Designing a minibinder against the bacterial protein PhnA

The PhnA target sequence: MFWRIITHTCGHRERISADGPYVVVEQRLRKARQSMCDSCTGHVNRWDNKLLGFCDLWGTQRQCDQAEPIRRRALNRVDALARHARIGEQDAFAVLRRQILHRDDAAWWIEHRDDAVEILAQNIEL

The starting binder, 63 residues long: MRSSAARRRLRRLRRRLSSLRRELEREEEEEEDGGGGDDDADILDLFMVIMEKIYEKAARKEQ

Computed backbone of the complex, before any changes:
Amino acid sequence: MFWRIITHTCGHRERISADGPYVVVEQRLRKARQSMCDSCTGHVNRWDNKLLGFCDLWGTQRQCDQAEPIRRRALNRVDALARHARIGEQDAFAVLRRQILHRDDAAWWIEHRDDAVEILAQNIEL
Amino acid sequence: MRSSAARRRLRRLRRRLSSLRRELEREEEEEEDGGGGDDDADILDLFMVIMEKIYEKAARKEQ
């Protein structure tokens, strides 16, 4: 069992397995050096989403950390479409956007990571 | 009568989807890293769901 210690861009150090083919290990180490550690990533994701207007998530810390990027992608999908909304269509996108911002169940986001926006869109009330 | 209204809604939806597709194609041409056609298909499907809700509301109000 071989280990290498790397330093993330945030300055935090991590022990990473160096087992496996040289090319795979080197790419794993390179990716880790070019990223923040998991803790800093979670903090930044939560802070960024708070600035965008997301409510605080309900769930375990791991569930909330996992749901942050999922709900962020959902918001990005709706906002990308909303740029093309015409007059008369904008209210539907605003309702959907509000539902995304206020869906606070982290487990729900994880369960529906592939179809969350479609489910919310089916249930909008206009 | 309902058949006529449904046909009109379908024509409107088809035109709206065509317009959106062209807008998305223009955006993709302006980006160096094209997102690929799969992303456009996902966005069009979502847009269609939203438009169906808008048209359903309009049909209910005509009652």

The site on PhnA is mostly helical. Its nonpolar residues include L81, A92, F93, L96, V117, A121, I124 and L126, and beside them lies a polar stretch containing R83, H84, R86 and E89. The binder's first helix meets the polar stretch, while its second runs across the nonpolar surface. All structures and binding changes below come from computation, and none has been checked by experiment. Each mutant is made from, and compared with, the incumbent, the best design so far.

1. Binder K53 lies against target Q122 and I124 and hydrogen-bonds to the Q122 backbone. If the K53L mutant were made, would it lose grip on the target? Yes, its grip is predicted to loosen. Leucine touches target A121 and Q122 but cannot make the hydrogen bond. The binder shifts: its F47 and I50 find new contacts, while its E23 and E27 lose their hydrogen bonds to target H84. These losses may contribute, though they do not establish a cause. The starting design remains the incumbent.

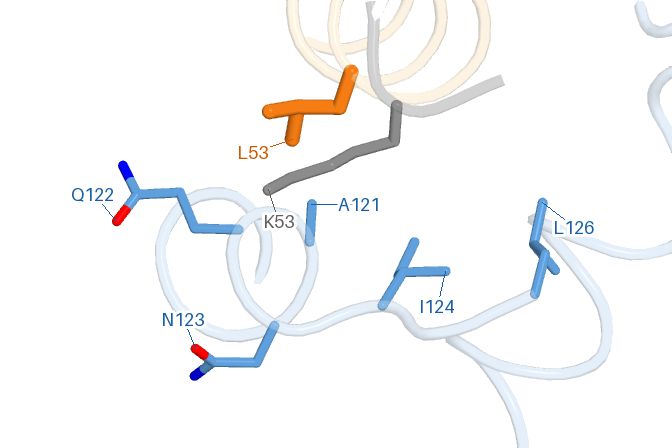
K53L beside target A121, Q122 and I124, with the old side chain in gray, the new one in orange and target residues in blue. The close-ups each come from a single predicted structure, whose polar contacts are dashed; only those that persist from model to model count as bonds in the text.

2. Binder S19 and E23 hydrogen-bond to target R86 and H84 respectively, D42 grazes target R77, and I50 rests on target F93 and L96. Does S19L+E23D+D42E+I50L reduce binding? Yes, predicted binding falls sharply, and no reliable bound arrangement emerges. Removing a hydroxyl, shortening an acid and reshaping a nonpolar side chain could each spoil the fit, but their effects cannot be separated here.

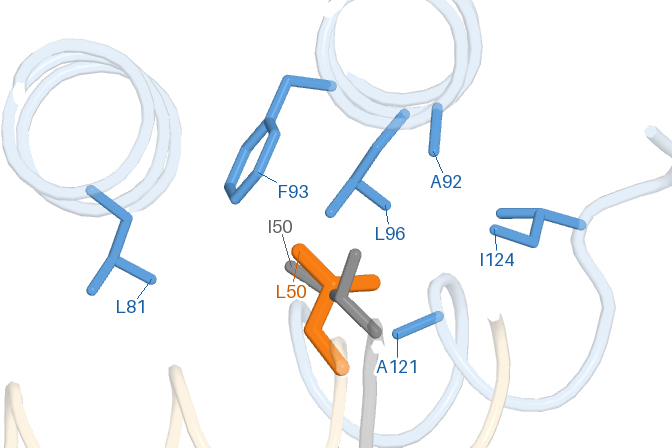
I50L among target L81, A92, F93 and L96.

3. Along the binder's second helix, L46 contacts target L81 and V117, V49 contacts target A121 and Q122, I50 contacts target F93 and L96, and K57 contacts target L126. Which direction does affinity move with L46Y+V49T+I50F+K57L? Steeply downward, according to the prediction, which cannot place the binder with confidence. Two aromatic rings may be too bulky for spaces that held aliphatic side chains, although no single mutation can be blamed.

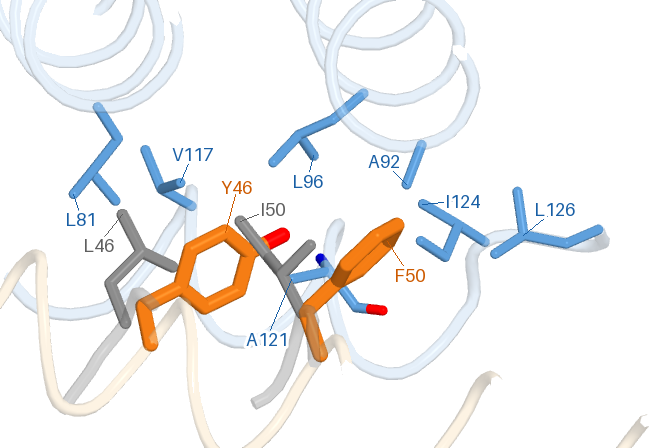
I50F and L46Y, laid onto the incumbent's pose, near target L81, L96, V117 and A121.

4. Binder L24 touches target H84, I43 touches target L81, L46 touches target L81 and V117, and K57 touches target L126. Does L24F+I43F+L46Q+K57R compromise binding? Yes, modelled binding is badly compromised, and there is no trustworthy complex to inspect. A polar amide at the nonpolar contact of position 46 is one plausible cause, and crowding by the two phenylalanines is another.

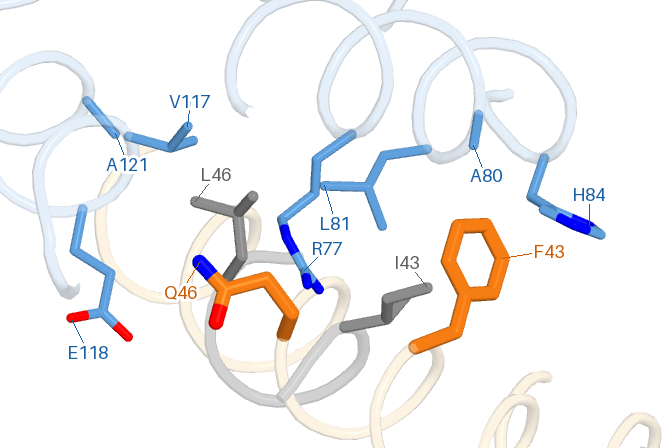
L46Q and I43F with target R77, A80, L81 and V117.

5. Binder I50 sits midway along the second helix, against target F93 and L96. Would I50S strengthen the binder's grip? No, the expected grip is far weaker, and the binder has no well-defined position. Here the loss belongs to one mutation. Small, polar serine probably cannot cover these two hydrophobic residues and shield them from water as isoleucine does.

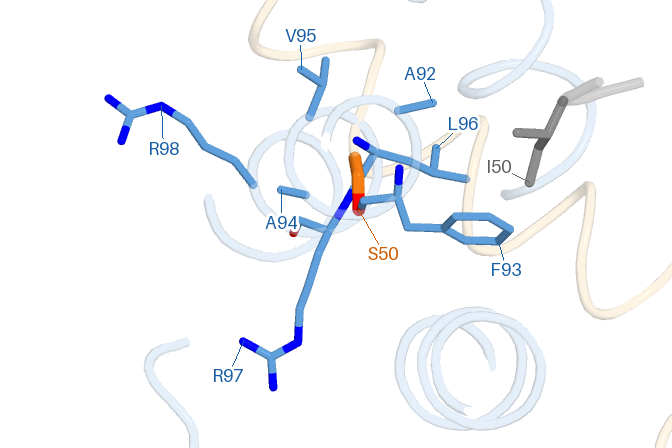
I50S, laid onto the incumbent's pose, facing target A92, F93 and L96.

6. Binder E27 forms a salt bridge with target R83 and a hydrogen bond with target H84. On the binder's other helix, F47 meets target L81 and F93, M51 meets target E89, and K53 meets target Q122 and I124. Suppose E27F+F47Y+M51V+K53Y were introduced. What would happen to binding? It is predicted to weaken greatly, with no dependable docking. Phenylalanine cannot keep the salt bridge, but any of the other three mutations may also contribute.

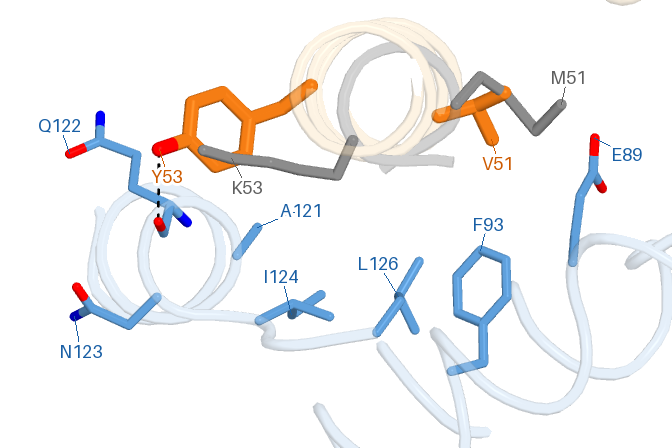
K53Y and M51V near target E89, F93, Q122 and I124.

7. Binder K53 still contacts target I124 and hydrogen-bonds to the backbone of target Q122. If the K53I mutant were made, would it lose grip? No, its predicted grip stays about the same, and the incumbent is kept. Like leucine, isoleucine touches target A121 and Q122, and the binder shifts, losing the same hydrogen bonds to target H84. This time binder I43 gains target R77 and A80, and binder L44 reaches target H84, which may compensate. The lysine's hydrogen bond therefore seems dispensable.

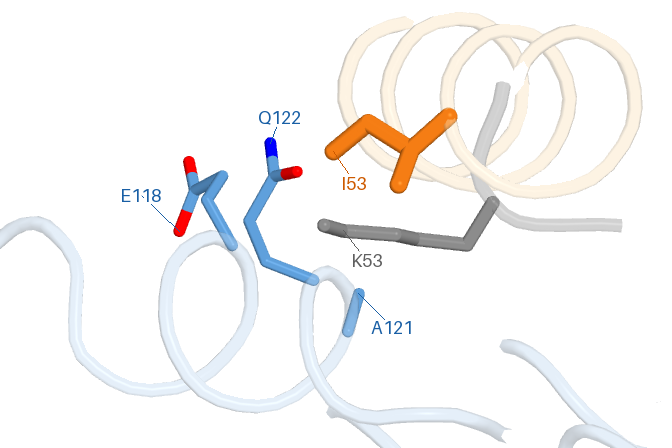
K53I, with the old binder laid onto the new pose, beside target E118, A121 and Q122.

8. Binder E27 engages target R83 and H84, D42 brushes target R77, I50 covers target F93 and L96, and K53 reaches target Q122 and I124. Does E27D+D42E+I50K+K53R reduce binding? Yes, computed binding drops a long way, and the binder's placement becomes uncertain. Three mutations preserve charge, whereas I50K puts a charge against hydrophobic residues. Given the I50S result it is the natural suspect, though it is not tested alone.

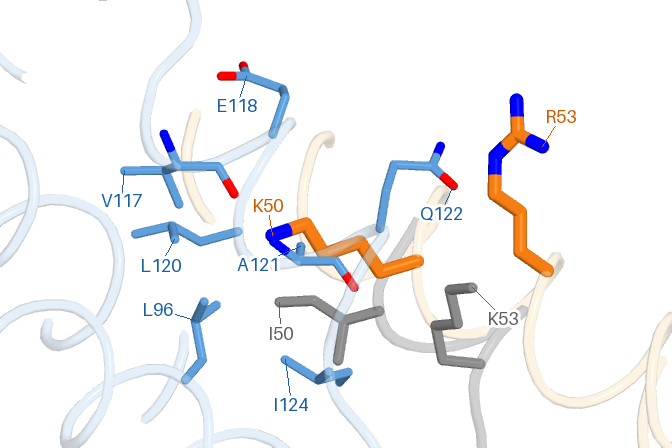
I50K and K53R, laid onto the incumbent's pose, near target L96, A121, Q122 and I124.

9. The ring of binder F47 rests against target L81 and F93. Which direction does affinity move with F47K? Far downward in the prediction, leaving no convincing bound structure. The likely problem is that lysine's charged tip would have to shed water beside two nonpolar side chains that offer it nothing in return.

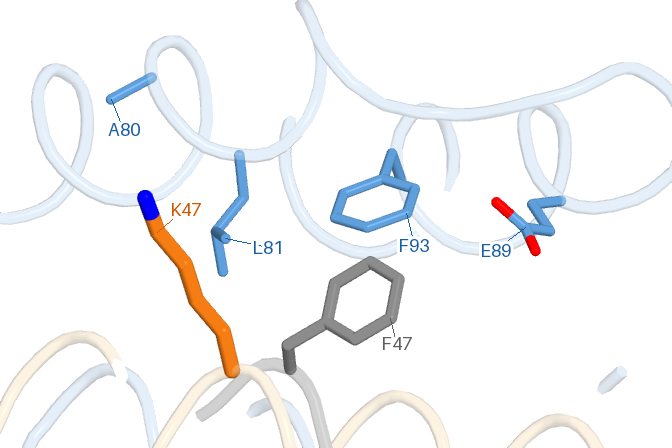
F47K, laid onto the incumbent's pose, with target L81, E89 and F93.

10. Binder E23 hydrogen-bonds to target H84, L46 lies on target L81 and V117, V49 on target A121 and Q122, and K53 on target Q122 and I124. Does E23K+L46R+V49T+K53G compromise binding? Yes, predicted binding is severely compromised, and new contacts cannot be assigned. The mutant reverses a charge, makes two nonpolar positions more polar and puts flexible glycine in a helix, any of which could be costly.

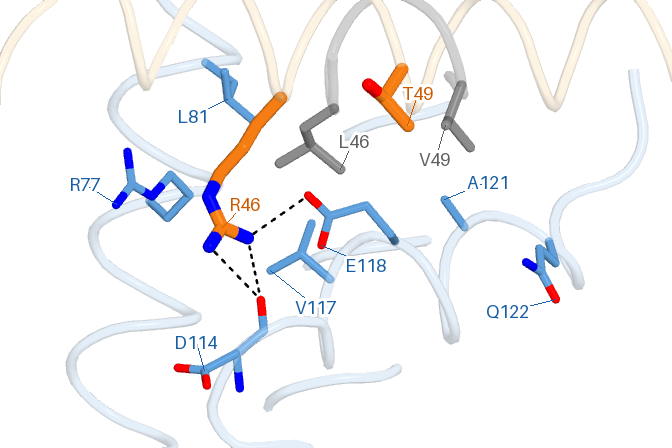
L46R and V49T near target L81, V117, E118, A121 and Q122.

11. The incumbent is still the starting design, with its F47 against target L81 and F93. Would F47A strengthen its grip? Yes, predicted binding strengthens, and this mutant becomes the incumbent. Alanine keeps target L81 and gives up F93. Elsewhere, binder L20 gains target L81, binder L46 gains target R77, and binder D42 makes a backbone hydrogen bond with that arginine. Removing the ring may let neighbouring residues settle more closely. Lysine removes it too, but alanine does so without adding a long, charged side chain.

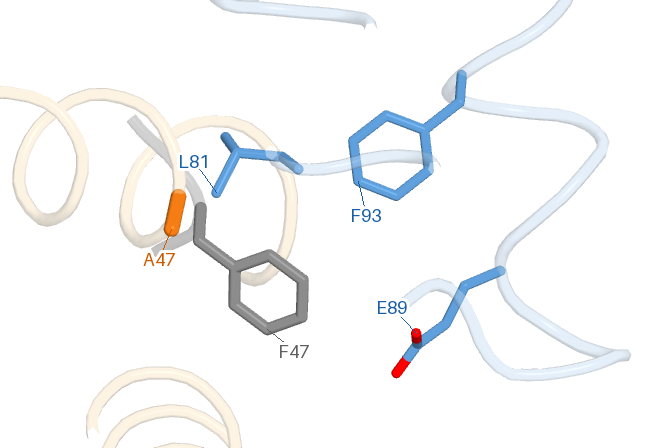
F47A beside target L81, E89 and F93.

12. Binder L24, on the first helix, leans on target H84. Suppose L24M were introduced. What would happen to binding? Little change is predicted. Flexible methionine keeps that contact and also reaches target L81, but an extra contact need not bring a net gain. The incumbent retains leucine.

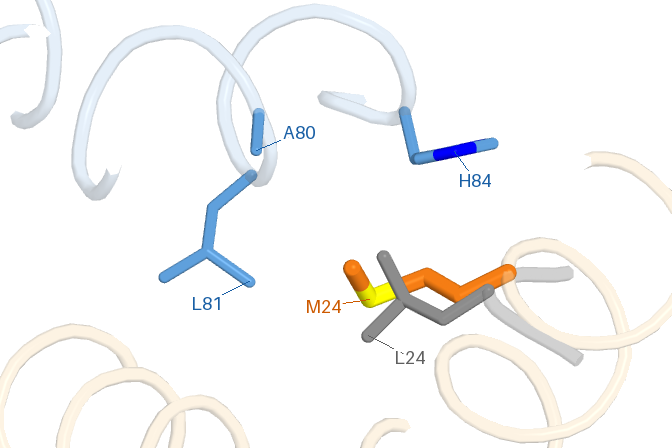
L24M with target A80, L81 and H84.

13. Binder V49 sits against target A121 and Q122. If the V49N mutant were made, would it lose grip? Yes, its modelled grip loosens greatly. Asparagine only skims target E118, and binder K53 loses its contact with target I124. A polar amide is probably a poor partner for the methyl group of target A121, and the disturbance appears to extend to the next turn of the binder's helix.

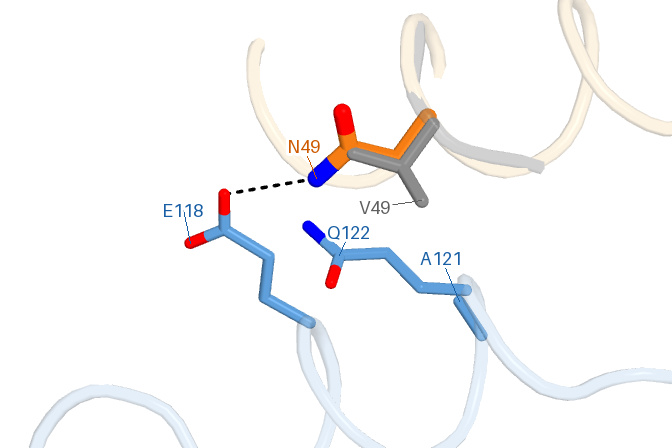
V49N near target E118, A121 and Q122.

14. Binder L46 now contacts target R77, L81, V117 and E118. Does L46K reduce binding? Yes, a large reduction is predicted. Lysine trades that packing for a hydrogen bond to the backbone of target D114, and the binder moves. Its I50 picks up target L81, V117 and E118, but its L20 and I43 leave target L81, and its D42 loses the bond to target R77. The new polar contact seems a poor substitute for a well-seated leucine.

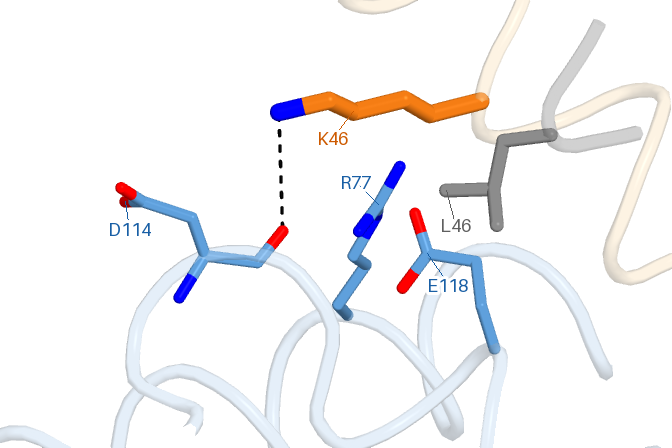
L46K, with the old binder laid onto the new pose, near target R77, D114 and E118.

15. Binder I43, early in the second helix, touches target L81. Which direction does affinity move with I43L? Upward, by the prediction, so I43L joins F47A in the incumbent. Leucine keeps target L81 and adds R77 and A80, although binder L24 loses touch with target H84. The two side chains are the same size, so the benefit probably comes from shape: leucine branches farther from the backbone and also suits a helix well.

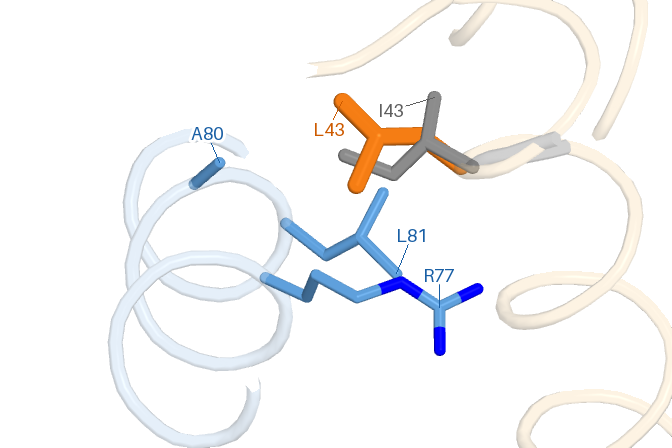
I43L against target R77, A80 and L81.

16. Binder E27 makes a salt bridge with target R83, and both touches and hydrogen-bonds to target H84. Does E27D compromise binding? No, computed binding is essentially intact. The shorter aspartate keeps only the hydrogen bond, which suggests that the salt bridge adds little, as is common for charge pairs exposed to water. With no clear gain, the incumbent keeps glutamate.

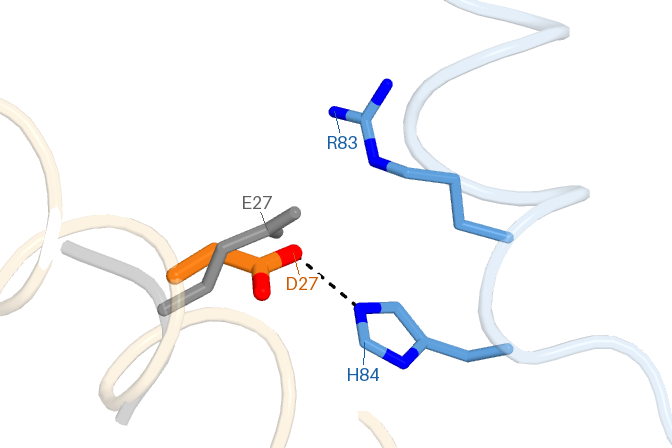
E27D beside target R83 and H84.

17. Binder R2, S3 and A58 have no lasting contact with the target, while binder K57 lies against target L126. Would R2S+S3A+K57E+A58Q strengthen the grip? Yes, binding is predicted to strengthen, and all four mutations are carried forward. Binder S2 and A3 remain free of steady contacts, E57 still lies against target L126, Q58 just brushes target G88, and binder V49 loses target Q122. These contacts do not explain the gain. A lower net charge or a steadier helix might, but no one mutation can take the credit.

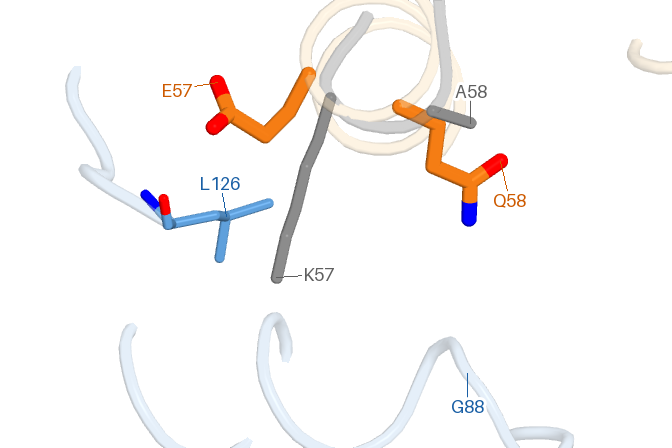
K57E and A58Q with target G88 and L126.

18. Binder A5, near the start of the first helix, makes no persistent contact with the target. Suppose A5D were introduced. What would happen to binding? The prediction shows hardly any change. Aspartate also stays out of the interface, which probably explains why its charge is tolerated, and the mutation is not adopted.

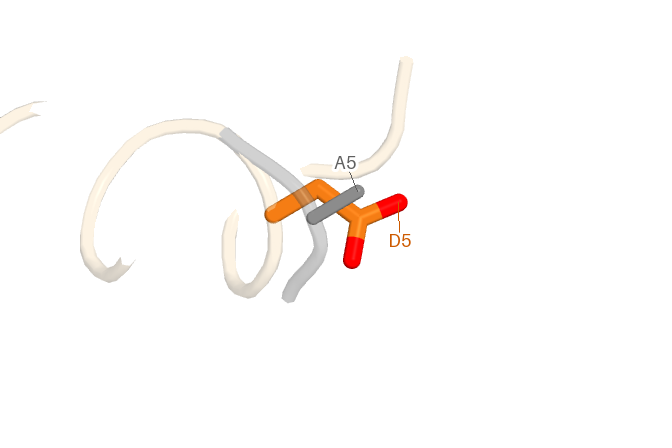
A5D, with no target residue close enough to be drawn.

The best design overall is F47A+I43L+R2S+S3A+K57E+A58Q. Its predicted binding is far better than that of the starting design, and its interface is modelled with confidence.

Its sequence: MSASAARRRLRRLRRRLSSLRRELEREEEEEEDGGGGDDDADLLDLAMVIMEKIYEEQARKEQ

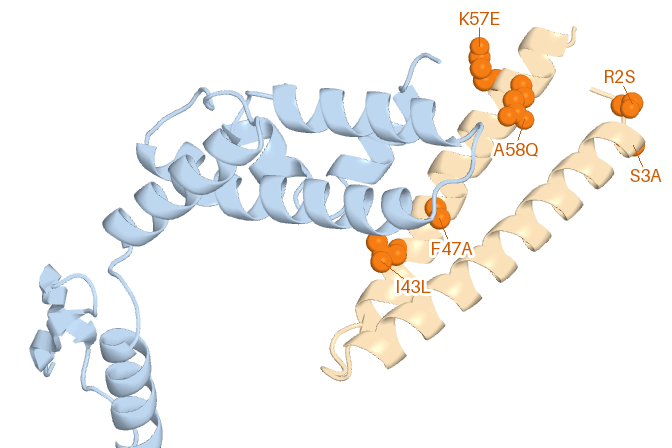
The whole final complex, with the target in pale blue, the binder in pale orange and the side chains that differ from the start as orange spheres.

Against this site, the predictions favor a nonpolar face on the binder's second helix. That means leucine at 43 for target R77, A80 and L81, leucine at 46 for target R77, L81, V117 and E118, and isoleucine at 50 for target F93 and L96. At binder position 47, small alanine is preferred to phenylalanine. At 49, valine fares much better than asparagine, even though its contacts fade in the final model. Binder M51, K53, I54 and E57 extend the interface over target E89, A92, I124 and L126, and position 53 accepts isoleucine better than leucine.

On the first helix, the favored design pairs binder R16 with target E89, S19 with target R86, and E23 and E27 with target H84, while binder L20 covers target L81 and H84. Of these binder positions only 27 is tested alone, and either acid serves there. The predictions most clearly disfavor polar or charged side chains on the nonpolar face: lysine at 46 or 47, asparagine at 49 and serine at 50. Mutants that change several interface residues at once, including those that add aromatic bulk, also fare poorly.